# Fitting a helical minibinder to demethylmenaquinone methyltransferase

A tyrosine on one of the target's helices lies at the heart of this site, surrounded by leucine, isoleucine, aspartate and phenylalanine side chains from the starting binder. The target is demethylmenaquinone methyltransferase from Desulfovibrionaceae, and the binder is a 91-residue protein that meets it with three helices.

Target sequence: MARPECASHTGASTHAEHGRRVADMFGRIAGWYDFLNHALSGGQDIYWRYRLARAARPEPGGLILDLAAGTMDVSVELLRQYPGCKVAALDFALPMLENGKAKKLKKGREELIFPVQADGRALPLPDDSMSAATIAFGIRNILPREAAYAEFLRVLKPGARLCILEFGTGSKRVWKGLYNFYLDKVLPFLGDRISGDPGAYRYLAETIKSFPDERALGEELLEAGFTRVYNVPMMSGIVYLHVAEAPGGRRSEAVPEEVVSKEEPAKKTAAKKAASKKKTAPKKAAKA

Starting binder: MDFEEEKLDEIDEKFFELIMILIILLIALIKKASKKTVKKFLESMAEIYEKYEEKIAESDNDEEVIEVFEELIEELKDFIDFYKYILEKLS

Modelled complex:
């Protein structure tokens, strides 16, 4: 793509012309990029957004943080499930926050989603102001992650939930192999052939593989100060929904929380067995 | 609103199976079919995505949402069957 550094950056008219050209380019590319993401998702991200938003459980009428909101697909689903709430939709990339997706709300309540350009390591939000927070496929790109955790804890009300949606590496042997082949070969090939950026999709696959697994991420959340941390595997461990509560709720004086990974709920083995584990005060995991 | 986790887990398993099949089909189409056919596959998937995104947006409760996901699953099955047929014709 053409680079604007060849043009003069002085003068108001020059900046206005540059901004207009960039906006036109994003308009053309954004539609194509969104098309590719939707086509490659197979409809799964609609389901994942549903599960993510359902887990957030904000207080009625509360304010919800959607960090790394992108085109605000999660923000829209949050309002669908919690119509009395409002959403602060934060992303570092301002063009991704354009109202294209938020304008699909049929009731015309786009004023209930507040897009704000922001760095996840320094949120422009007051302490104890968010009744829930979500981040979908964004936390792996915030470094250090501990800075983002600290900001989530600062802005979340006591007992409010942080819900994270992120890729895993897959848990079943056969599907893990196919999934890894898809990440390593198919996705970069399609990206190269269509977007003209062969490195971006390869970088995505490598970033997913190097990201901590679901247990390690839960331990990061516990170390940061969250309580009641658990995760829900989806697509046989290709995607994980992590849920963590900010301390200071009515139950914050309870015994220390432990990371609980739900087995695939279709197996129906977890509900009866989880009820009595807290009585034996489980040891900290002693292994390295 | 709380939802029966069992139904959502069933939906998750069905989606996973269909997505893996769709990946296999896409790989085969890239190898054996024209660029035009691959583009139509992707365009049709995007159209399915948009159709069901709108149906979810119009849903009022978890029961309706589950029905929409079940419809999506059935449409994906039909989509898969069509492209299996296309691949068989390409021999």

That tyrosine is Tyr47. Binder helix 1 runs past it to a hydrophobic patch around the target's Leu178, helix 2 covers the target's His38 and Ala39, and helix 3 rests against its Tyr50. Every structure and every effect on binding described here comes from computation rather than experiment. Each mutant is built on the current lead, the best design so far, and compared with it.

Mutant 1. E5D/Y49A changes the binder's Glu5, which has no steady target contact on helix 1, and Tyr49 on helix 2, which lies against the target's His38, Gly43 and Ile46 and hydrogen-bonds to Asp45 and Arg49. The pair is predicted to be helpful and becomes the current lead. Asp5 forms a salt bridge with target Arg54, Ala49 retains only His38, and binder Asp12 gains a hydrogen bond to target Tyr47. Less bulk may let the binder settle better, though the new salt bridge could matter as much.

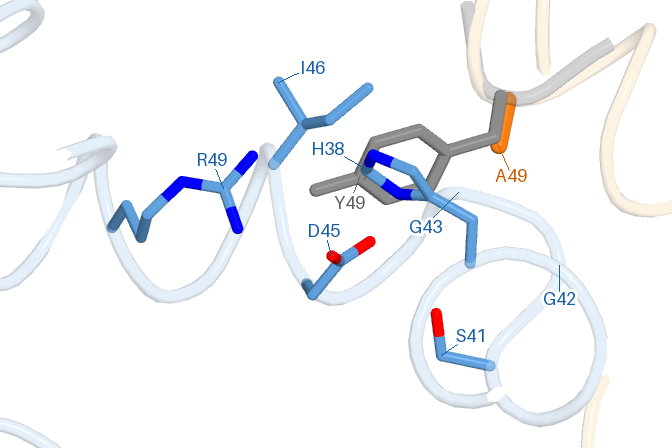
Y49A, with the old side chain gray, the new one orange and target residues blue, including His38, Asp45 and Arg49. These views use one predicted model apiece and draw its polar contacts as dashes; the description keeps to bonds found in a majority of the models.

Mutant 2. In I23M/I27Y/M45F, helix 1 gives up Ile23, which touches target Leu178 and Tyr182, and Ile27, which touches Phe181 and Val186. Helix 2 gives up Met45, beside target Ala39 and Gly42. The combination is predicted to be very harmful. Phe45 keeps the same partners, but the binder shifts, Met23 loses Leu178 and Tyr27 loses Phe181. The larger rings may fit these surfaces poorly.

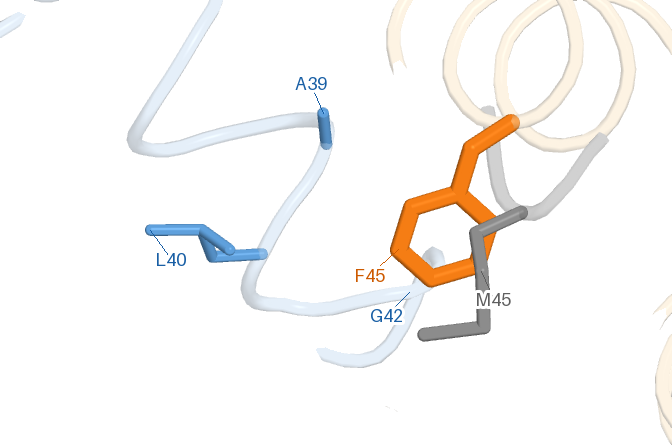
M45F beside target Ala39, Leu40 and Gly42.

Mutant 3. I23D/A49R replaces the same Ile23 along with Ala49, which touches target His38. The prediction is a harmful change. Arg49 makes salt bridges with target Asp45 and Asp73 but approaches the target's own Arg49, while helix 1 loses contacts with target Leu178 and Phe181 as the binder shifts. Placing a carboxylate in a hydrophobic patch may cost more than the new bridges return.

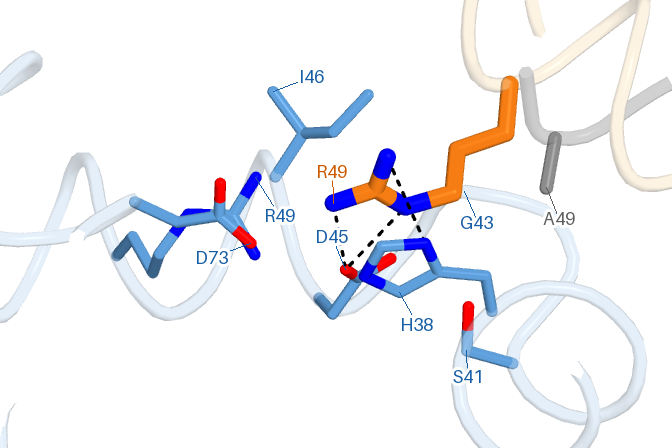
A49R among target His38, Asp45, Arg49 and Asp73.

Mutant 4. L8W/I56Y enlarges Leu8 on helix 1, which rests on target Tyr50, and Ile56 on helix 2, which meets target Ile46 and Arg80. Together they are predicted to be harmful. Trp8 adds target Tyr47 and Tyr56 hydrogen-bonds to target Glu77, but the binder loses its Asp5 salt bridge and the backbone hydrogen bond from Ser59 to target Arg80. The rings seem to gain contacts at their neighbours' expense.

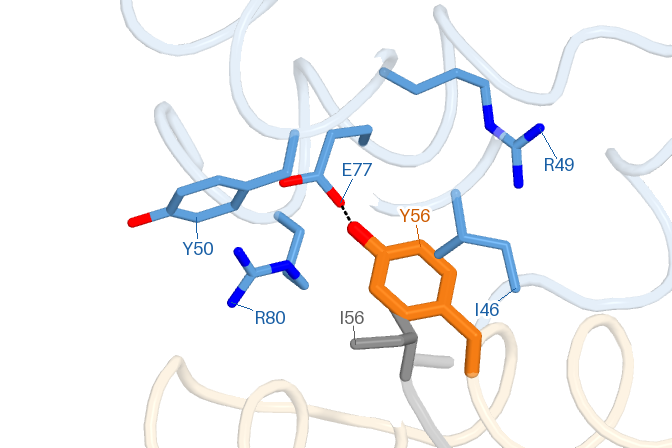
I56Y near target Ile46, Glu77 and Arg80.

Mutant 5. L8I/A46E alters Leu8, on target Tyr50, and helix 2's Ala46, which sits against target Phe35 and Ala39. This mutant is predicted to be very harmful. The binder cannot be placed reliably, so its new contacts are unknown. Glutamate may be too large and charged for alanine's spot, and beta-branched isoleucine may suit the helix less well than leucine.

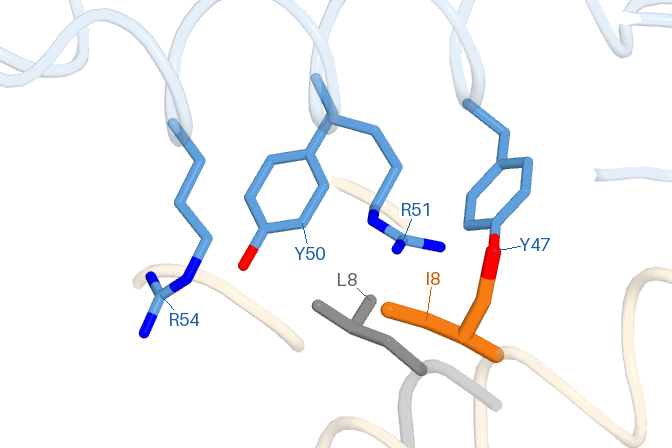
L8I with target Tyr47, Tyr50, Arg51 and Arg54.

Mutant 6. M1F/F15Y/I19V changes the terminal Met1, which has no steady partner, and two helix 1 residues: Phe15, against target Gln44, Tyr47 and Met235, and Ile19, against target Ser41 and Met235. The predicted effect is harmful. Tyr15 hydrogen-bonds to the target backbone from Gly42 to Gln44, Val19 trades Ser41 for Gln44, and Phe1 only grazes the target. Binder Asp12 loses its bond to Tyr47, so accommodating the new hydroxyl may disturb a better arrangement.

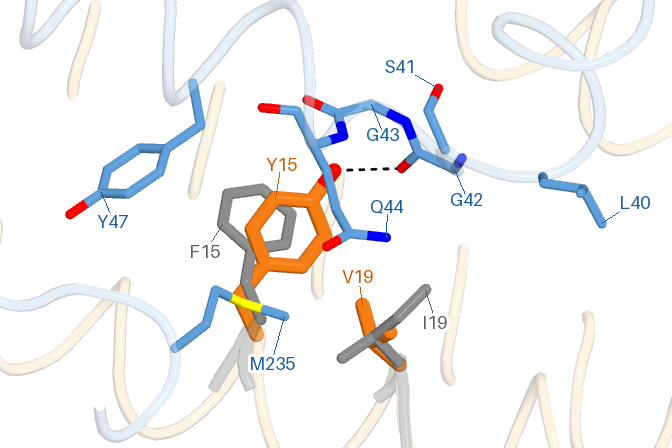
F15Y/I19V beside target Gly42, Gly43, Gln44, Tyr47 and Met235.

Mutant 7. I23M/E43K swaps Ile23, on target Leu178 and Tyr182, and helix 2's Glu43, which just brushes target Phe35. These edits are predicted to be helpful, and both enter the current lead. Met23 and Lys43 keep their predecessors' partners, so the contacts do not explain the gain. Since I23M also appeared in mutant 2, its companions there look the likelier source of trouble.

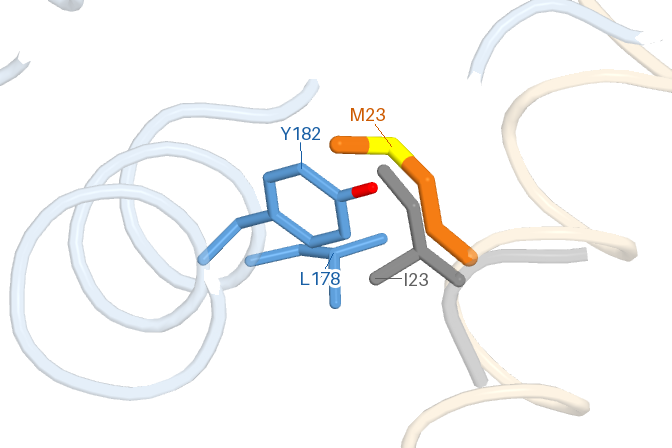
I23M against target Leu178 and Tyr182.

Mutant 8. M1D/Y52L edits the unengaged Met1 and helix 2's Tyr52, which scarcely reaches target Ile46. The result is predicted to be very harmful, and no dependable binding arrangement emerges. The old contacts offer little explanation, though Tyr52 might support the binder's own fold.

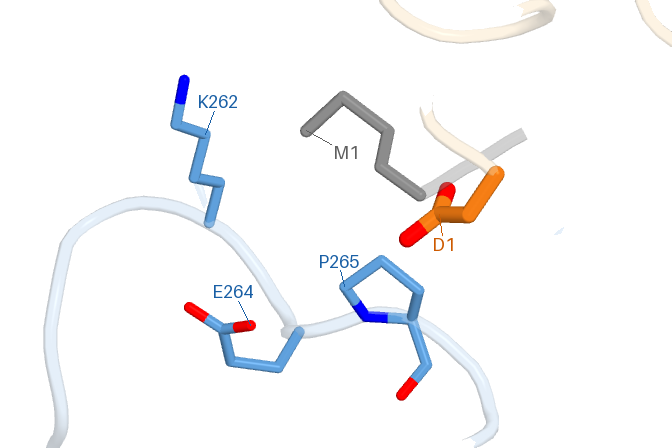
M1D laid onto the earlier design's pose, near target Lys262, Glu264 and Pro265.

Mutant 9. L8K/K43E replaces Leu8, now against target Tyr50 and Arg54, and restores glutamate at position 43, on the fringe of target Phe35. A very harmful effect is predicted. Glu43 settles against Phe35, while Lys8 brings a positive charge close to Arg54. The binder's Asp5 salt bridge and its Asp12 bond to Tyr47 disappear. Repulsion is a plausible cause, although undoing E43K may contribute.

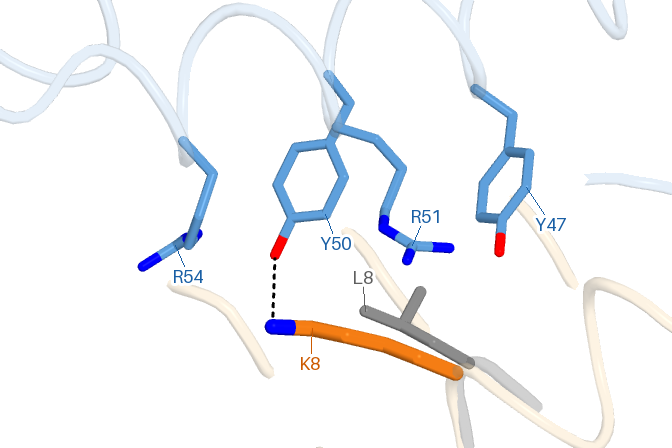
L8K near target Tyr47, Tyr50 and Arg54.

Mutant 10. D62K/L72P acts on helix 3, where Asp62 hydrogen-bonds to target Tyr50 and pairs with Arg54, and Leu72 touches target Gly43. It is predicted to be very harmful. Neither new residue holds a steady target contact, and binder Phe15 leaves target Tyr47 and Met235. The charge reversal removes an attraction and proline probably distorts the helix, so either could be responsible.

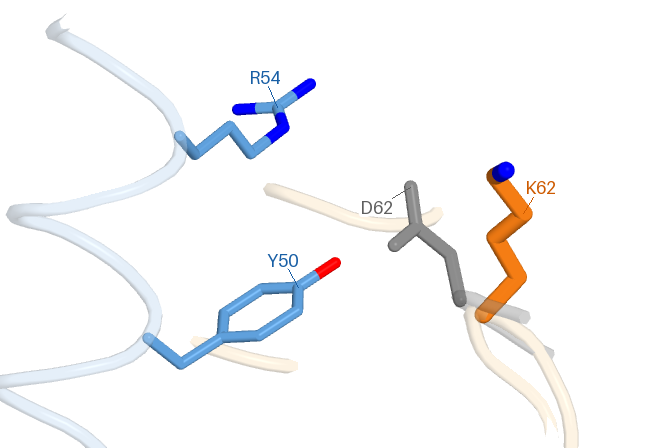
D62K beside target Tyr50 and Arg54.

Mutant 11. I11F/A49Q enlarges helix 1's Ile11, which leans on target Tyr47, and Ala49, next to target His38. The pair is predicted to be very harmful, leaving the binder's position uncertain. Crowding at either site is possible. Glutamine joins tyrosine and arginine in hinting that position 49 prefers something small, though none was tested alone.

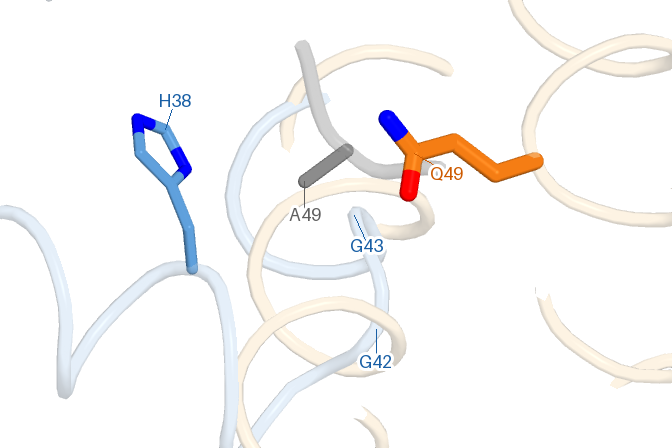
A49Q laid onto the earlier design's pose, with target His38, Gly42 and Gly43.

Mutant 12. M20L/K43V/I48L changes helix 1's Met20, nestled against target Trp175 and Leu178, plus helix 2's Lys43 and Ile48, which skim target Phe35 and Gly42 respectively. Together the edits are predicted to be very harmful. Without a trustworthy model of the complex the reason stays open, but leucine may lack methionine's flexible reach, and valine may weaken the helix.

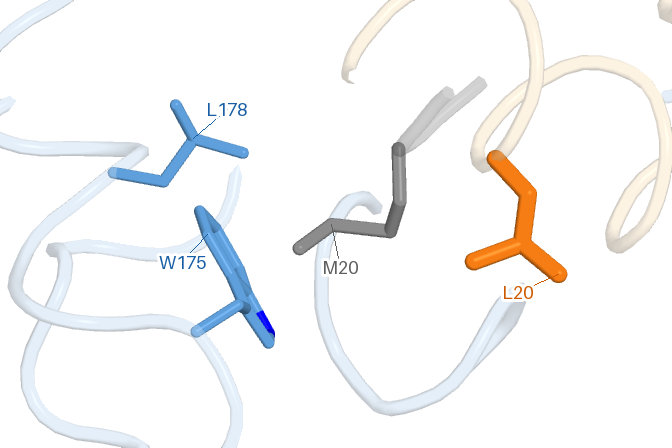
M20L laid onto the earlier design's pose, beside target Trp175 and Leu178.

Mutant 13. D12P/M23L replaces two helix 1 residues. Asp12 touches target Met234 and hydrogen-bonds to Tyr47 and the Met235 backbone, while Met23 lies on target Leu178 and Tyr182. The change is predicted to be very harmful. Leu23 keeps both partners, but Pro12 merely touches Tyr47, the binder shifts, and its Phe15 and Phe69 lose contacts. Proline is the likelier culprit, since it cannot make aspartate's hydrogen bonds and tends to kink helices.

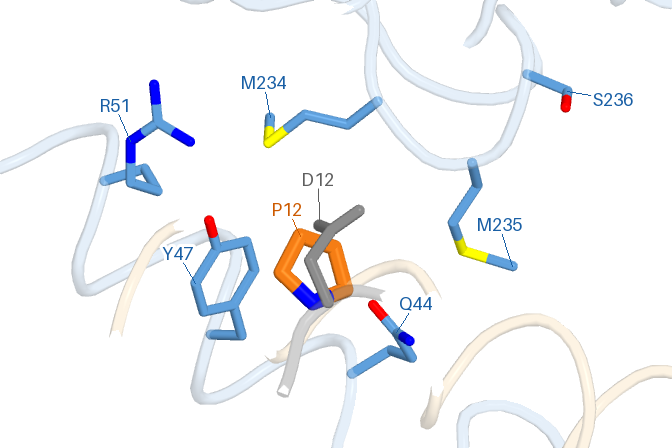
D12P among target Tyr47, Arg51, Met234 and Met235.

Mutant 14. D9E/L22H/K39M alters Asp9 on helix 1 and Lys39 on helix 2, neither in steady contact, and helix 1's Leu22, which grazes target Gln44. The set is predicted to be helpful and is carried forward. His22 hydrogen-bonds to the backbone of target Ala39 and touches Gly42, Met39 reaches target Ile194, and Glu9 stays free. Binder Asp12 also gains a salt bridge with target Arg51. The added polar and hydrophobic contacts may both contribute.

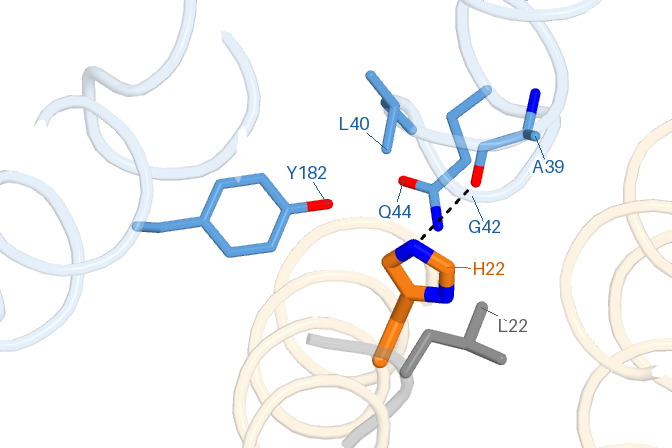
L22H near target Ala39, Gly42 and Gln44.

Mutant 14 is the best design overall. It carries E5D/D9E/L22H/I23M/K39M/E43K/Y49A, and its confidently modelled interface is predicted to be far better than the starting one.

Final binder: MDFEDEKLEEIDEKFFELIMIHMILLIALIKKASKKTVMKFLKSMAEIAEKYEEKIAESDNDEEVIEVFEELIEELKDFIDFYKYILEKLS

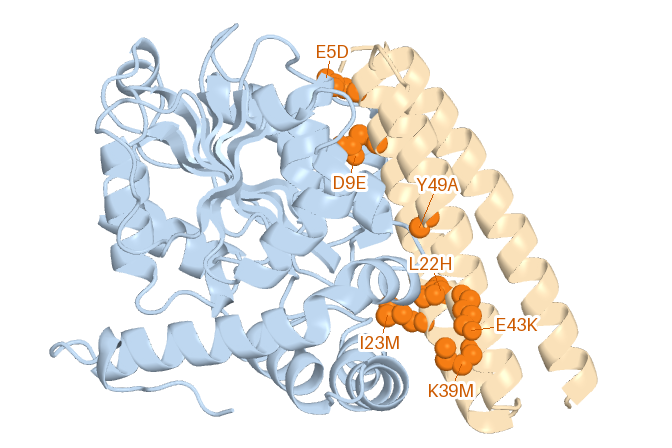
The final complex, with the target pale blue, the binder pale orange and side chains that differ from the start as orange spheres.

Because the edits always came in groups, the lessons for single positions are inferences. The predictions favor a binder that surrounds target Tyr47 with hydrophobic Ile11, Phe15 and Phe69 and hydrogen-bonds to it through Asp12, a bond many harmful mutants lose. They also favor acidic residues at binder positions 5 and 62, facing target Arg54, and leucine at position 8. Along the target's patch from Trp175 to Ile194, they favor nonpolar side chains such as the binder's Met20, Met23, Ile27 and Met39.

Near target Phe35, His38 and Ala39, the favored binder has alanine at positions 46 and 49 and a histidine at 22 that can reach the target backbone. The predictions argue against prolines in the interface helices, positive charge beside target Arg54, carboxylates against hydrophobic surfaces, and larger rings that displace existing contacts.